# Changing a nanobody against a Steroidobacter tetratricopeptide repeat protein

The target is a tetratricopeptide repeat protein from Steroidobacter.

Target sequence: MPEPVPAPVVREPTLSPASRALVNQAQIQLQSKNYPVAASSIERALRIEPGNPLLWIELGKVRQAEGNYVQAENMGRKAASMSVNAPRANSAAWSLIAESLRARGKNVQAREAELRAQGVR

Starting nanobody, numbered sequentially rather than by an antibody scheme: QVQLAETGGGLVQPGGARTLSCAASESLLFFSSLGWYRQAPGKPRELVAEIRSNGRTNYGDSLKGRFTISRDNAANTVNLQMNNLAPEDTALYYCNAREYGGSRGPEYWGQGTQVTVSS

All structures here, and all effects on binding, are computed rather than measured.

## Y100F

Problem: Where does the Y100F variant stand relative to the starting nanobody, the first baseline?

Solution: Behind it in predicted binding, so the change is dropped. In the binder's CDR3 loop, either ring lies against the target's helical residues S91, A92 and S95, and binder F30 even gains a contact with target E12. Phenylalanine lacks only the tyrosine hydroxyl, which suggests that this group matters, although these contacts do not show why.

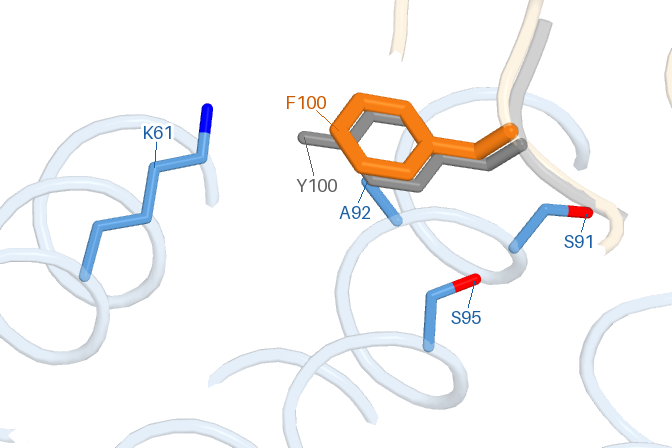
Y100F beside target K61, S91, A92 and S95, with the old side chain gray, the new one orange and target residues blue. These views use one predicted model apiece and draw its polar contacts as dashes; a bond that most other predictions lack is treated as absent in the text.

## S32D

Problem: What does S32D do to affinity for the target?

Solution: It raises predicted affinity and becomes the baseline. S32 in CDR1 has no stable partner, while the aspartate sits near target E99, a like charge that would ordinarily repel it. Elsewhere, binder F30 now meets target E12 and binder N54 meets target K61, so the benefit may be indirect.

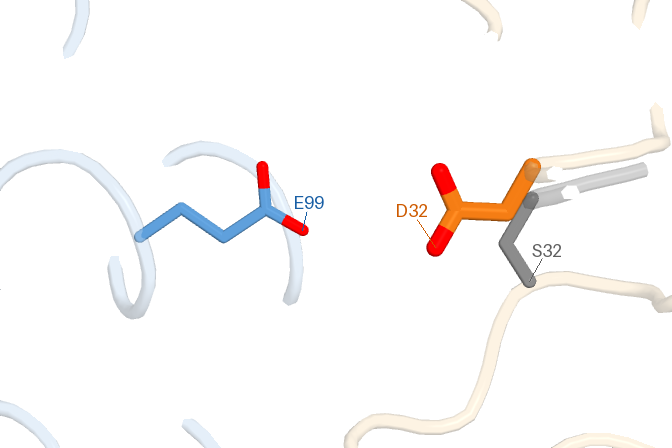
S32D with target E99.

## N54Y

Problem: What would you expect if N54Y were applied to the binder?

Solution: Expect weaker binding, so the baseline stays. N54 in CDR2 rests against target K61 and hydrogen-bonds to target Q64. Tyrosine keeps the K61 contact and reaches target L30, but gives up that bond. Backbone hydrogen bonds from binder G102 and S103 to target S95 and E114 also disappear, and these losses may outweigh the added packing.

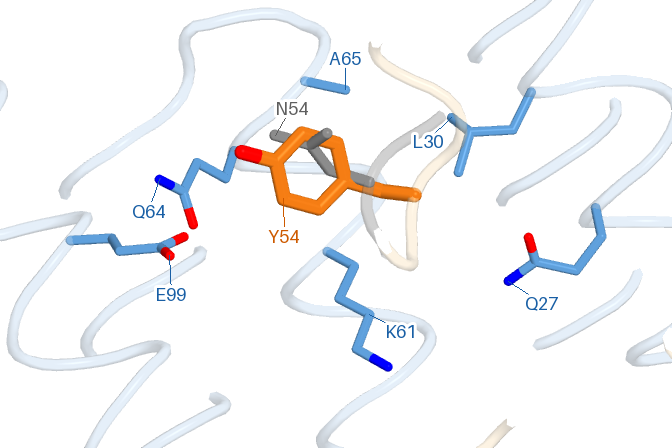
N54Y among target Q27, L30, K61, Q64, A65 and E99.

## L29Y+R52Y

Problem: How does L29Y+R52Y compare with the baseline?

Solution: Its modelled binding is far behind. In CDR1, Y29 keeps leucine's contacts with target L15 and V23, but trades target E58 for R20 and a hydrogen bond to N24. In CDR2, replacing R52 removes a salt bridge to target E99, and the neutral tyrosine finds no lasting partner. Either change could be responsible, and neither is kept.

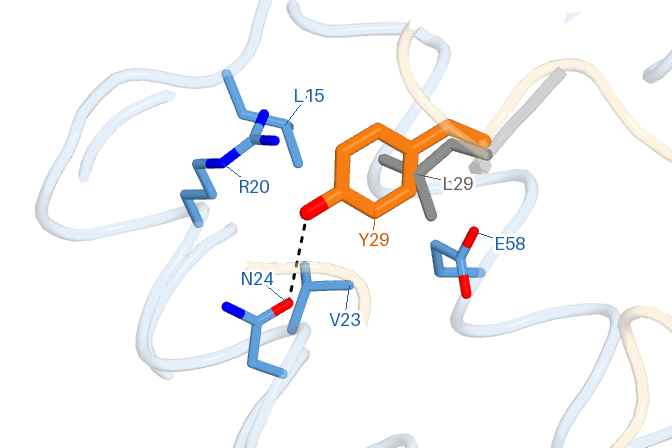
L29Y with target L15, R20, V23, N24 and E58.

## F30L

Problem: What does F30L do to affinity?

Solution: It raises computed affinity, and the baseline now carries F30L+S32D. This CDR1 leucine keeps the ring's contacts with target E12, L54 and R88 and adds A89. Binder L29 gains target L54, while framework residues D72 and N73 engage target N24 and V23. Binder D32 is no longer close to target E99, though binder R52 loses its salt bridge to that residue. The smaller hydrophobic side chain may let the nanobody settle more snugly.

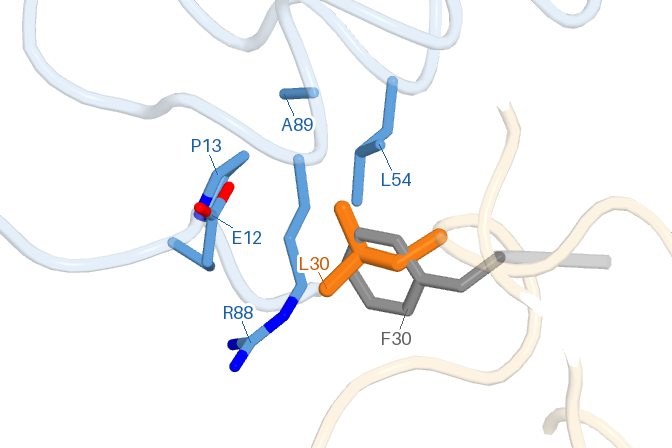
F30L among target E12, P13, L54, R88 and A89.

## L29S+Y100L

Problem: What would you expect from L29S+Y100L?

Solution: Expect much weaker binding, so both changes are dropped. Serine hydrogen-bonds to target E58 but loses leucine's hydrophobic contacts with target L15 and V23. In this baseline, binder Y100 hydrogen-bonds to target K61, which a leucine side chain cannot do. The binder shifts, and new backbone hydrogen bonds apparently fail to compensate. The two effects cannot be separated.

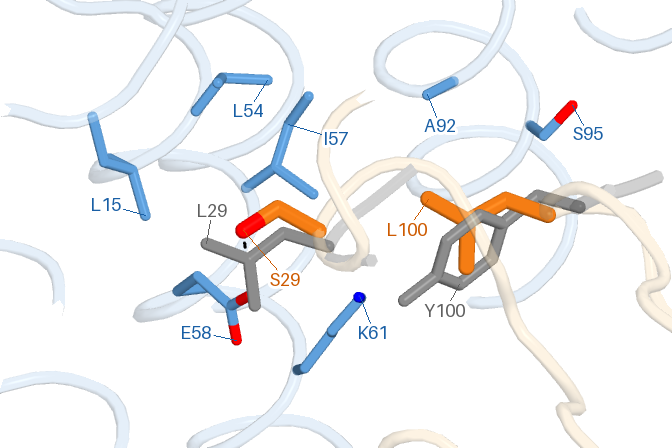
L29S+Y100L with target L15, L54, E58, K61, A92 and S95, the old binder overlaid on the new pose.

## Y100W

Problem: Where does Y100W stand relative to the baseline?

Solution: Far behind in predicted binding, and it is set aside. Tyrosine lies along target S91, A92 and S95 while bonding to K61. Tryptophan is bulkier and lacks the hydroxyl, so it may be unable to do both jobs. The variant cannot be placed reliably on the target, leaving no contacts to confirm this.

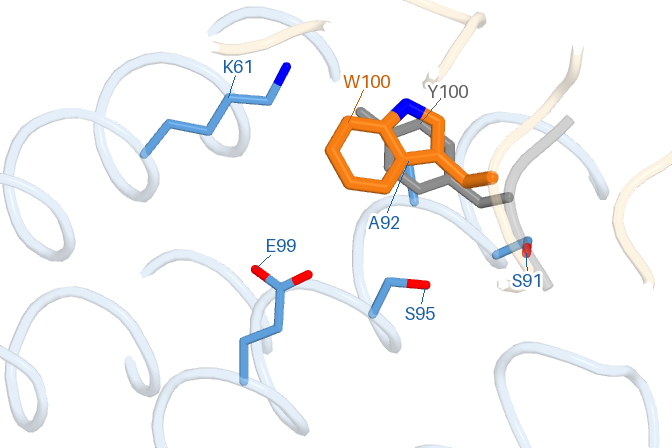
Y100W with target K61, S91, A92, S95 and E99.

## Y100K

Problem: How does Y100K affect affinity?

Solution: It sharply reduces predicted affinity and is not kept. The nanobody adopts a different pose, in which lysine forms a salt bridge with target E58 and a hydrogen bond to target Q27, leaving all of tyrosine's partners. A positive charge plausibly suits the original site poorly, since target K61 is also positive.

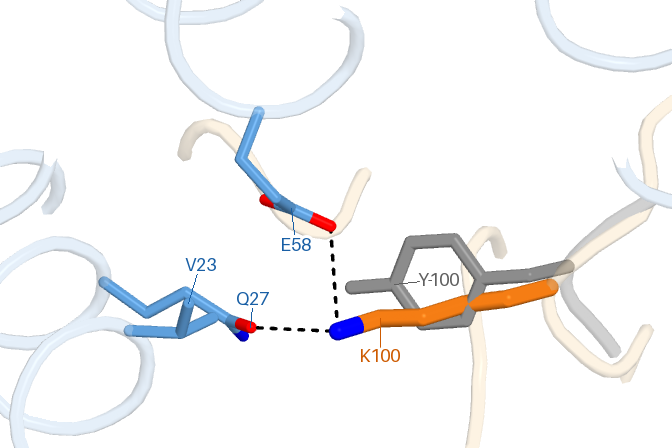
Y100K with target V23, Q27 and E58, the old binder overlaid on the new pose.

## G55Y+Y100W

Problem: What would you expect if the binder carried G55Y+Y100W?

Solution: Expect far weaker binding, and the baseline holds. G55 in CDR2 only grazes target Q31, whereas tyrosine leans on target Q27 and L30 and hydrogen-bonds to E58. Binder W100 covers target K61, S91, A92 and S95 but makes no hydrogen bond to K61. Y100W already fares badly alone, and the extra CDR2 contacts do not rescue it.

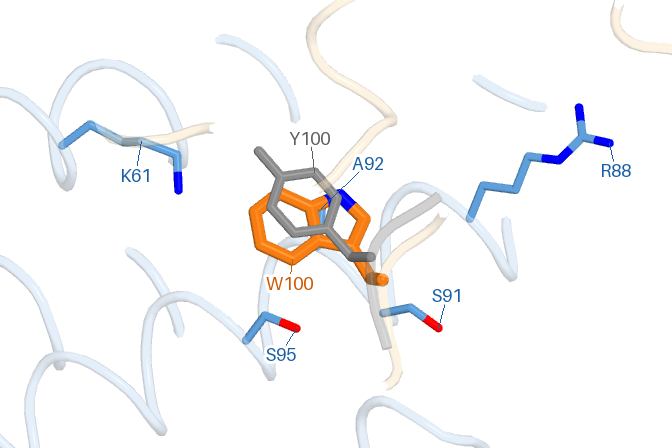
The Y100W change with target K61, R88, S91, A92 and S95.

## G55I+Y100W

Problem: Where does G55I+Y100W stand against the baseline?

Solution: Far behind in computed binding, so it is discarded. Isoleucine reaches target Q27, L30 and Q31, where glycine offers almost nothing. Tryptophan again covers target S91, A92 and S95 without bonding to K61, and binder L30 loses target E12. The shared tryptophan is the likely liability, so this says little about G55I alone.

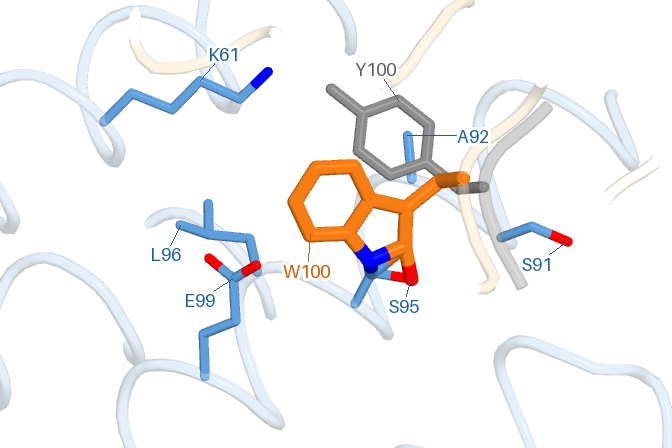
The Y100W change with target K61, S91, A92, S95, L96 and E99.

## L29V

Problem: What does L29V do to affinity?

Solution: It greatly reduces modelled affinity, so leucine stays. Valine still touches target L15, L54 and E58 but no longer reaches V23. Next door, binder L30 loses target E12 and A89, and framework D72 loses its hydrogen bond to target N24. Hydrophobicity alone seems insufficient: valine is shorter and branches closer to the backbone, which may unsettle its neighbours.

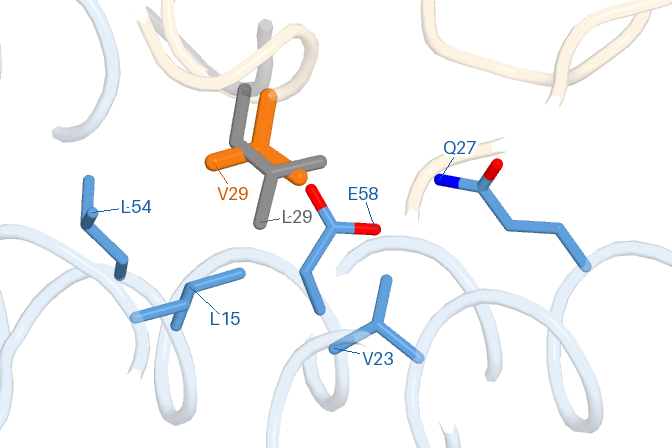
L29V among target L15, V23, Q27, L54 and E58.

## L29R

Problem: What would you expect from L29R?

Solution: Expect much weaker binding, so the change is dropped. Arginine keeps only target L15 among leucine's partners and brings a positive charge near target R20. The pose shifts, and binder L30 loses target E12, L54 and A89. Lost packing and repulsion probably outweigh the gains, which include a restored salt bridge between binder R52 and target E99.

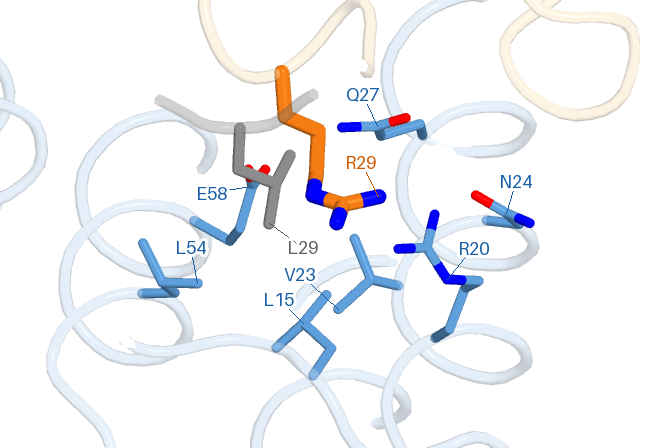
L29R with target L15, R20, V23, N24, L54 and E58.

## Y100Q

Problem: How does Y100Q compare with the baseline?

Solution: It is far behind in predicted binding and is not kept. Glutamine can form hydrogen bonds but has no flat ring to lay against target S91, A92 and S95. That may be the problem, though no dependable pose emerges to explain the result.

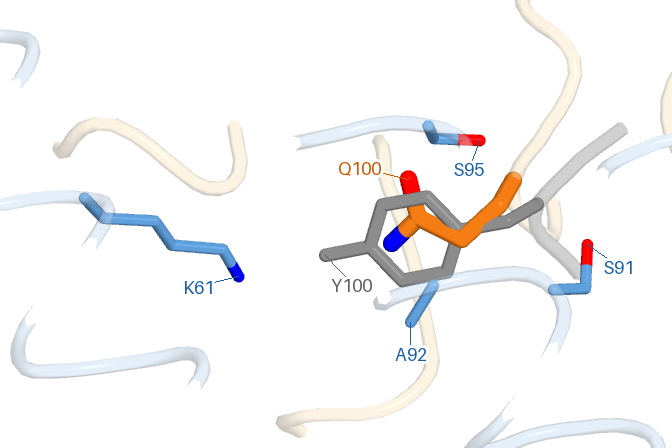
Y100Q with target K61, S91, A92 and S95.

## S53W

Problem: What happens to affinity with S53W?

Solution: Predicted affinity falls steeply, and the baseline stands. S53 in CDR2 only brushes target K61. Tryptophan presses against target K61 and E99, and framework R71 gains a hydrogen bond to target Q27. These added contacts do not explain the loss, although a bulky, mostly nonpolar ring may suit this charged patch poorly.

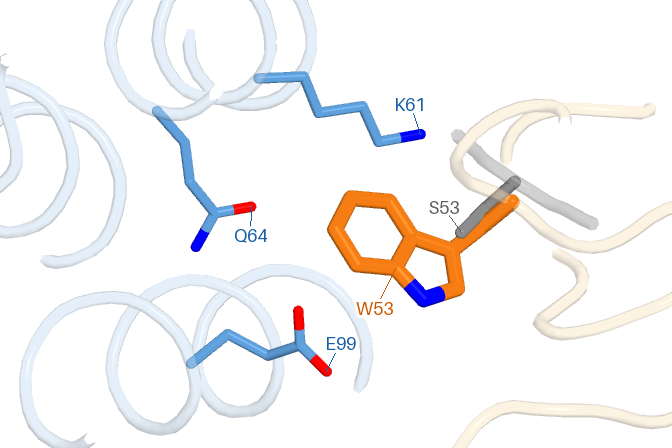
S53W beside target K61, Q64 and E99.

## L29M+Y100T

Problem: What would you expect if L29M+Y100T were applied?

Solution: Expect far weaker binding, so neither change is kept. Flexible methionine replaces the branched leucine that fits against target L15, V23, L54 and E58. Threonine offers a hydroxyl, but much less reach than the tyrosine that bonds to target K61. With no trustworthy pose, neither change can be singled out.

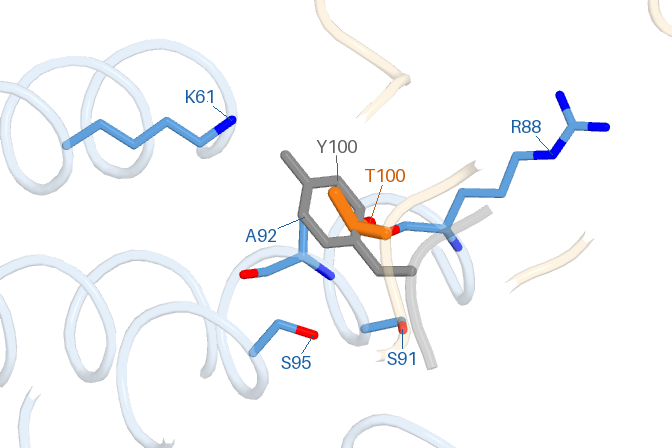
The Y100T change with target K61, R88, S91, A92 and S95.

## L29R+Y108R

Problem: Where does L29R+Y108R stand relative to the baseline?

Solution: Far behind in modelled binding, and it is set aside. Binder R29 hydrogen-bonds to target N24 but again sits near target R20, with a shifted pose and the same losses at binder L30. In CDR3, Y108 scarcely reaches target R88, and its replacement has no consistent contact. The resemblance to L29R alone suggests that this change is enough to explain the drop.

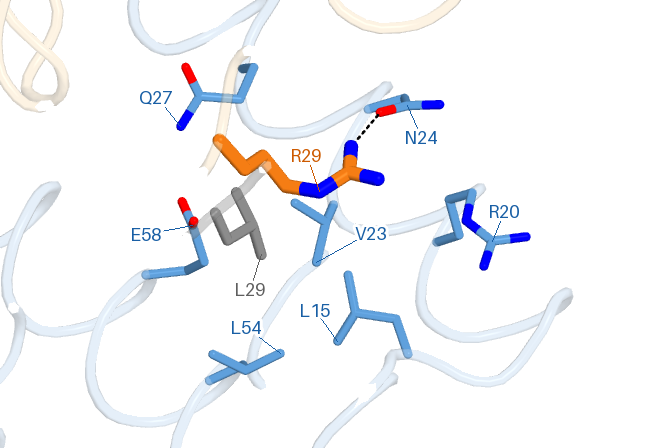
The L29R change with target L15, R20, V23, N24, L54 and E58.

## G55Y+Y100L

Problem: What does G55Y+Y100L do to affinity?

Solution: It greatly lowers computed affinity and is discarded. The variant adds a ring where glycine hardly meets target Q31, and removes the ring and hydroxyl that serve target S91, A92, S95 and K61. Its placement is too uncertain for contacts to explain the result, but losing Y100 is a plausible cause.

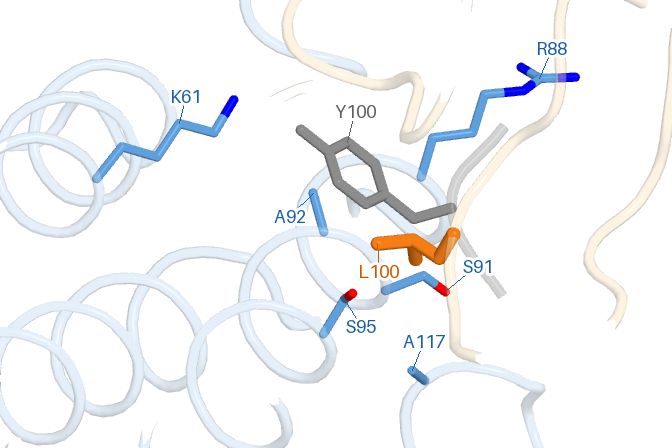
The Y100L change with target K61, R88, S91, A92, S95 and A117.

## S53D+N54Y

Problem: What would you expect from S53D+N54Y?

Solution: Expect stronger binding, and this variant becomes the baseline. Where serine makes only glancing contact, D53 forms a salt bridge with target K61. Binder N54 has no steady partner in the preceding baseline, whereas Y54 lies across target K61, Q64, A65 and E99 and hydrogen-bonds to that glutamate.

N54Y alone loses ground on the earlier baseline, where it costs a hydrogen bond to target Q64. Here there is no such bond to lose, and D53 may help position the ring. Since the baseline also differs by F30L, neither new change can take sole credit.

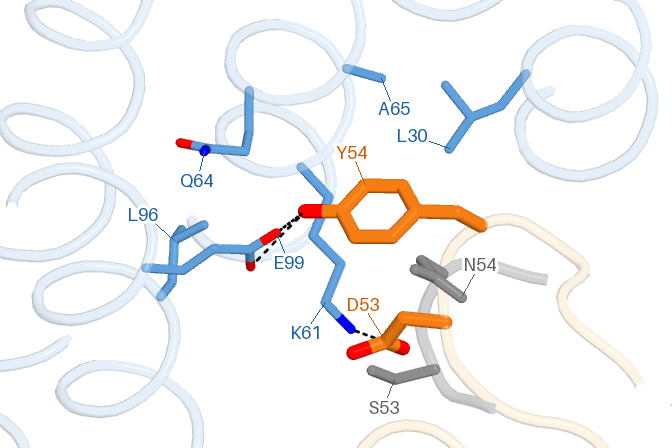
S53D+N54Y among target L30, K61, Q64, A65, L96 and E99.

## F30L+S32D+S53D+N54Y

The best design overall carries these four changes, and its predicted binding is far better than that of the starting nanobody. Its interface is modelled with confidence.

Final sequence: QVQLAETGGGLVQPGGARTLSCAASESLLLFDSLGWYRQAPGKPRELVAEIRDYGRTNYGDSLKGRFTISRDNAANTVNLQMNNLAPEDTALYYCNAREYGGSRGPEYWGQGTQVTVSS

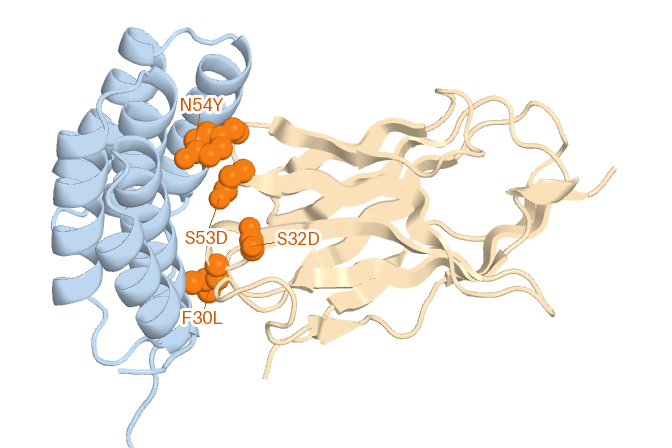
The whole final complex, with the target pale blue, the binder pale orange and the side chains that differ from the start as orange spheres.

## What does this target want from a binder?

The predictions favor leucines at binder positions 29 and 30, covering a largely hydrophobic surface that includes target L15, V23, L54 and A89. At position 100 they favor tyrosine, with its ring along target S91, A92 and S95 and a hydrogen bond to K61. In CDR2 they favor aspartate at 53 together with tyrosine at 54, matching the charged patch around target K61 and E99. Aspartate at binder position 32 also helps, perhaps indirectly.

Binder E26 and E99 form salt bridges with target R88, and framework residues D72, N73 and A74 hydrogen-bond along the target helix bearing R20, N24 and Q27. No variant tests these positions.

The predictions argue against replacing binder L29 or Y100, even with close chemical relatives, against tryptophan at 53, and against bringing a positive charge from position 29 toward target R20. In these variants, extra contacts elsewhere never make up for losing L29 or Y100.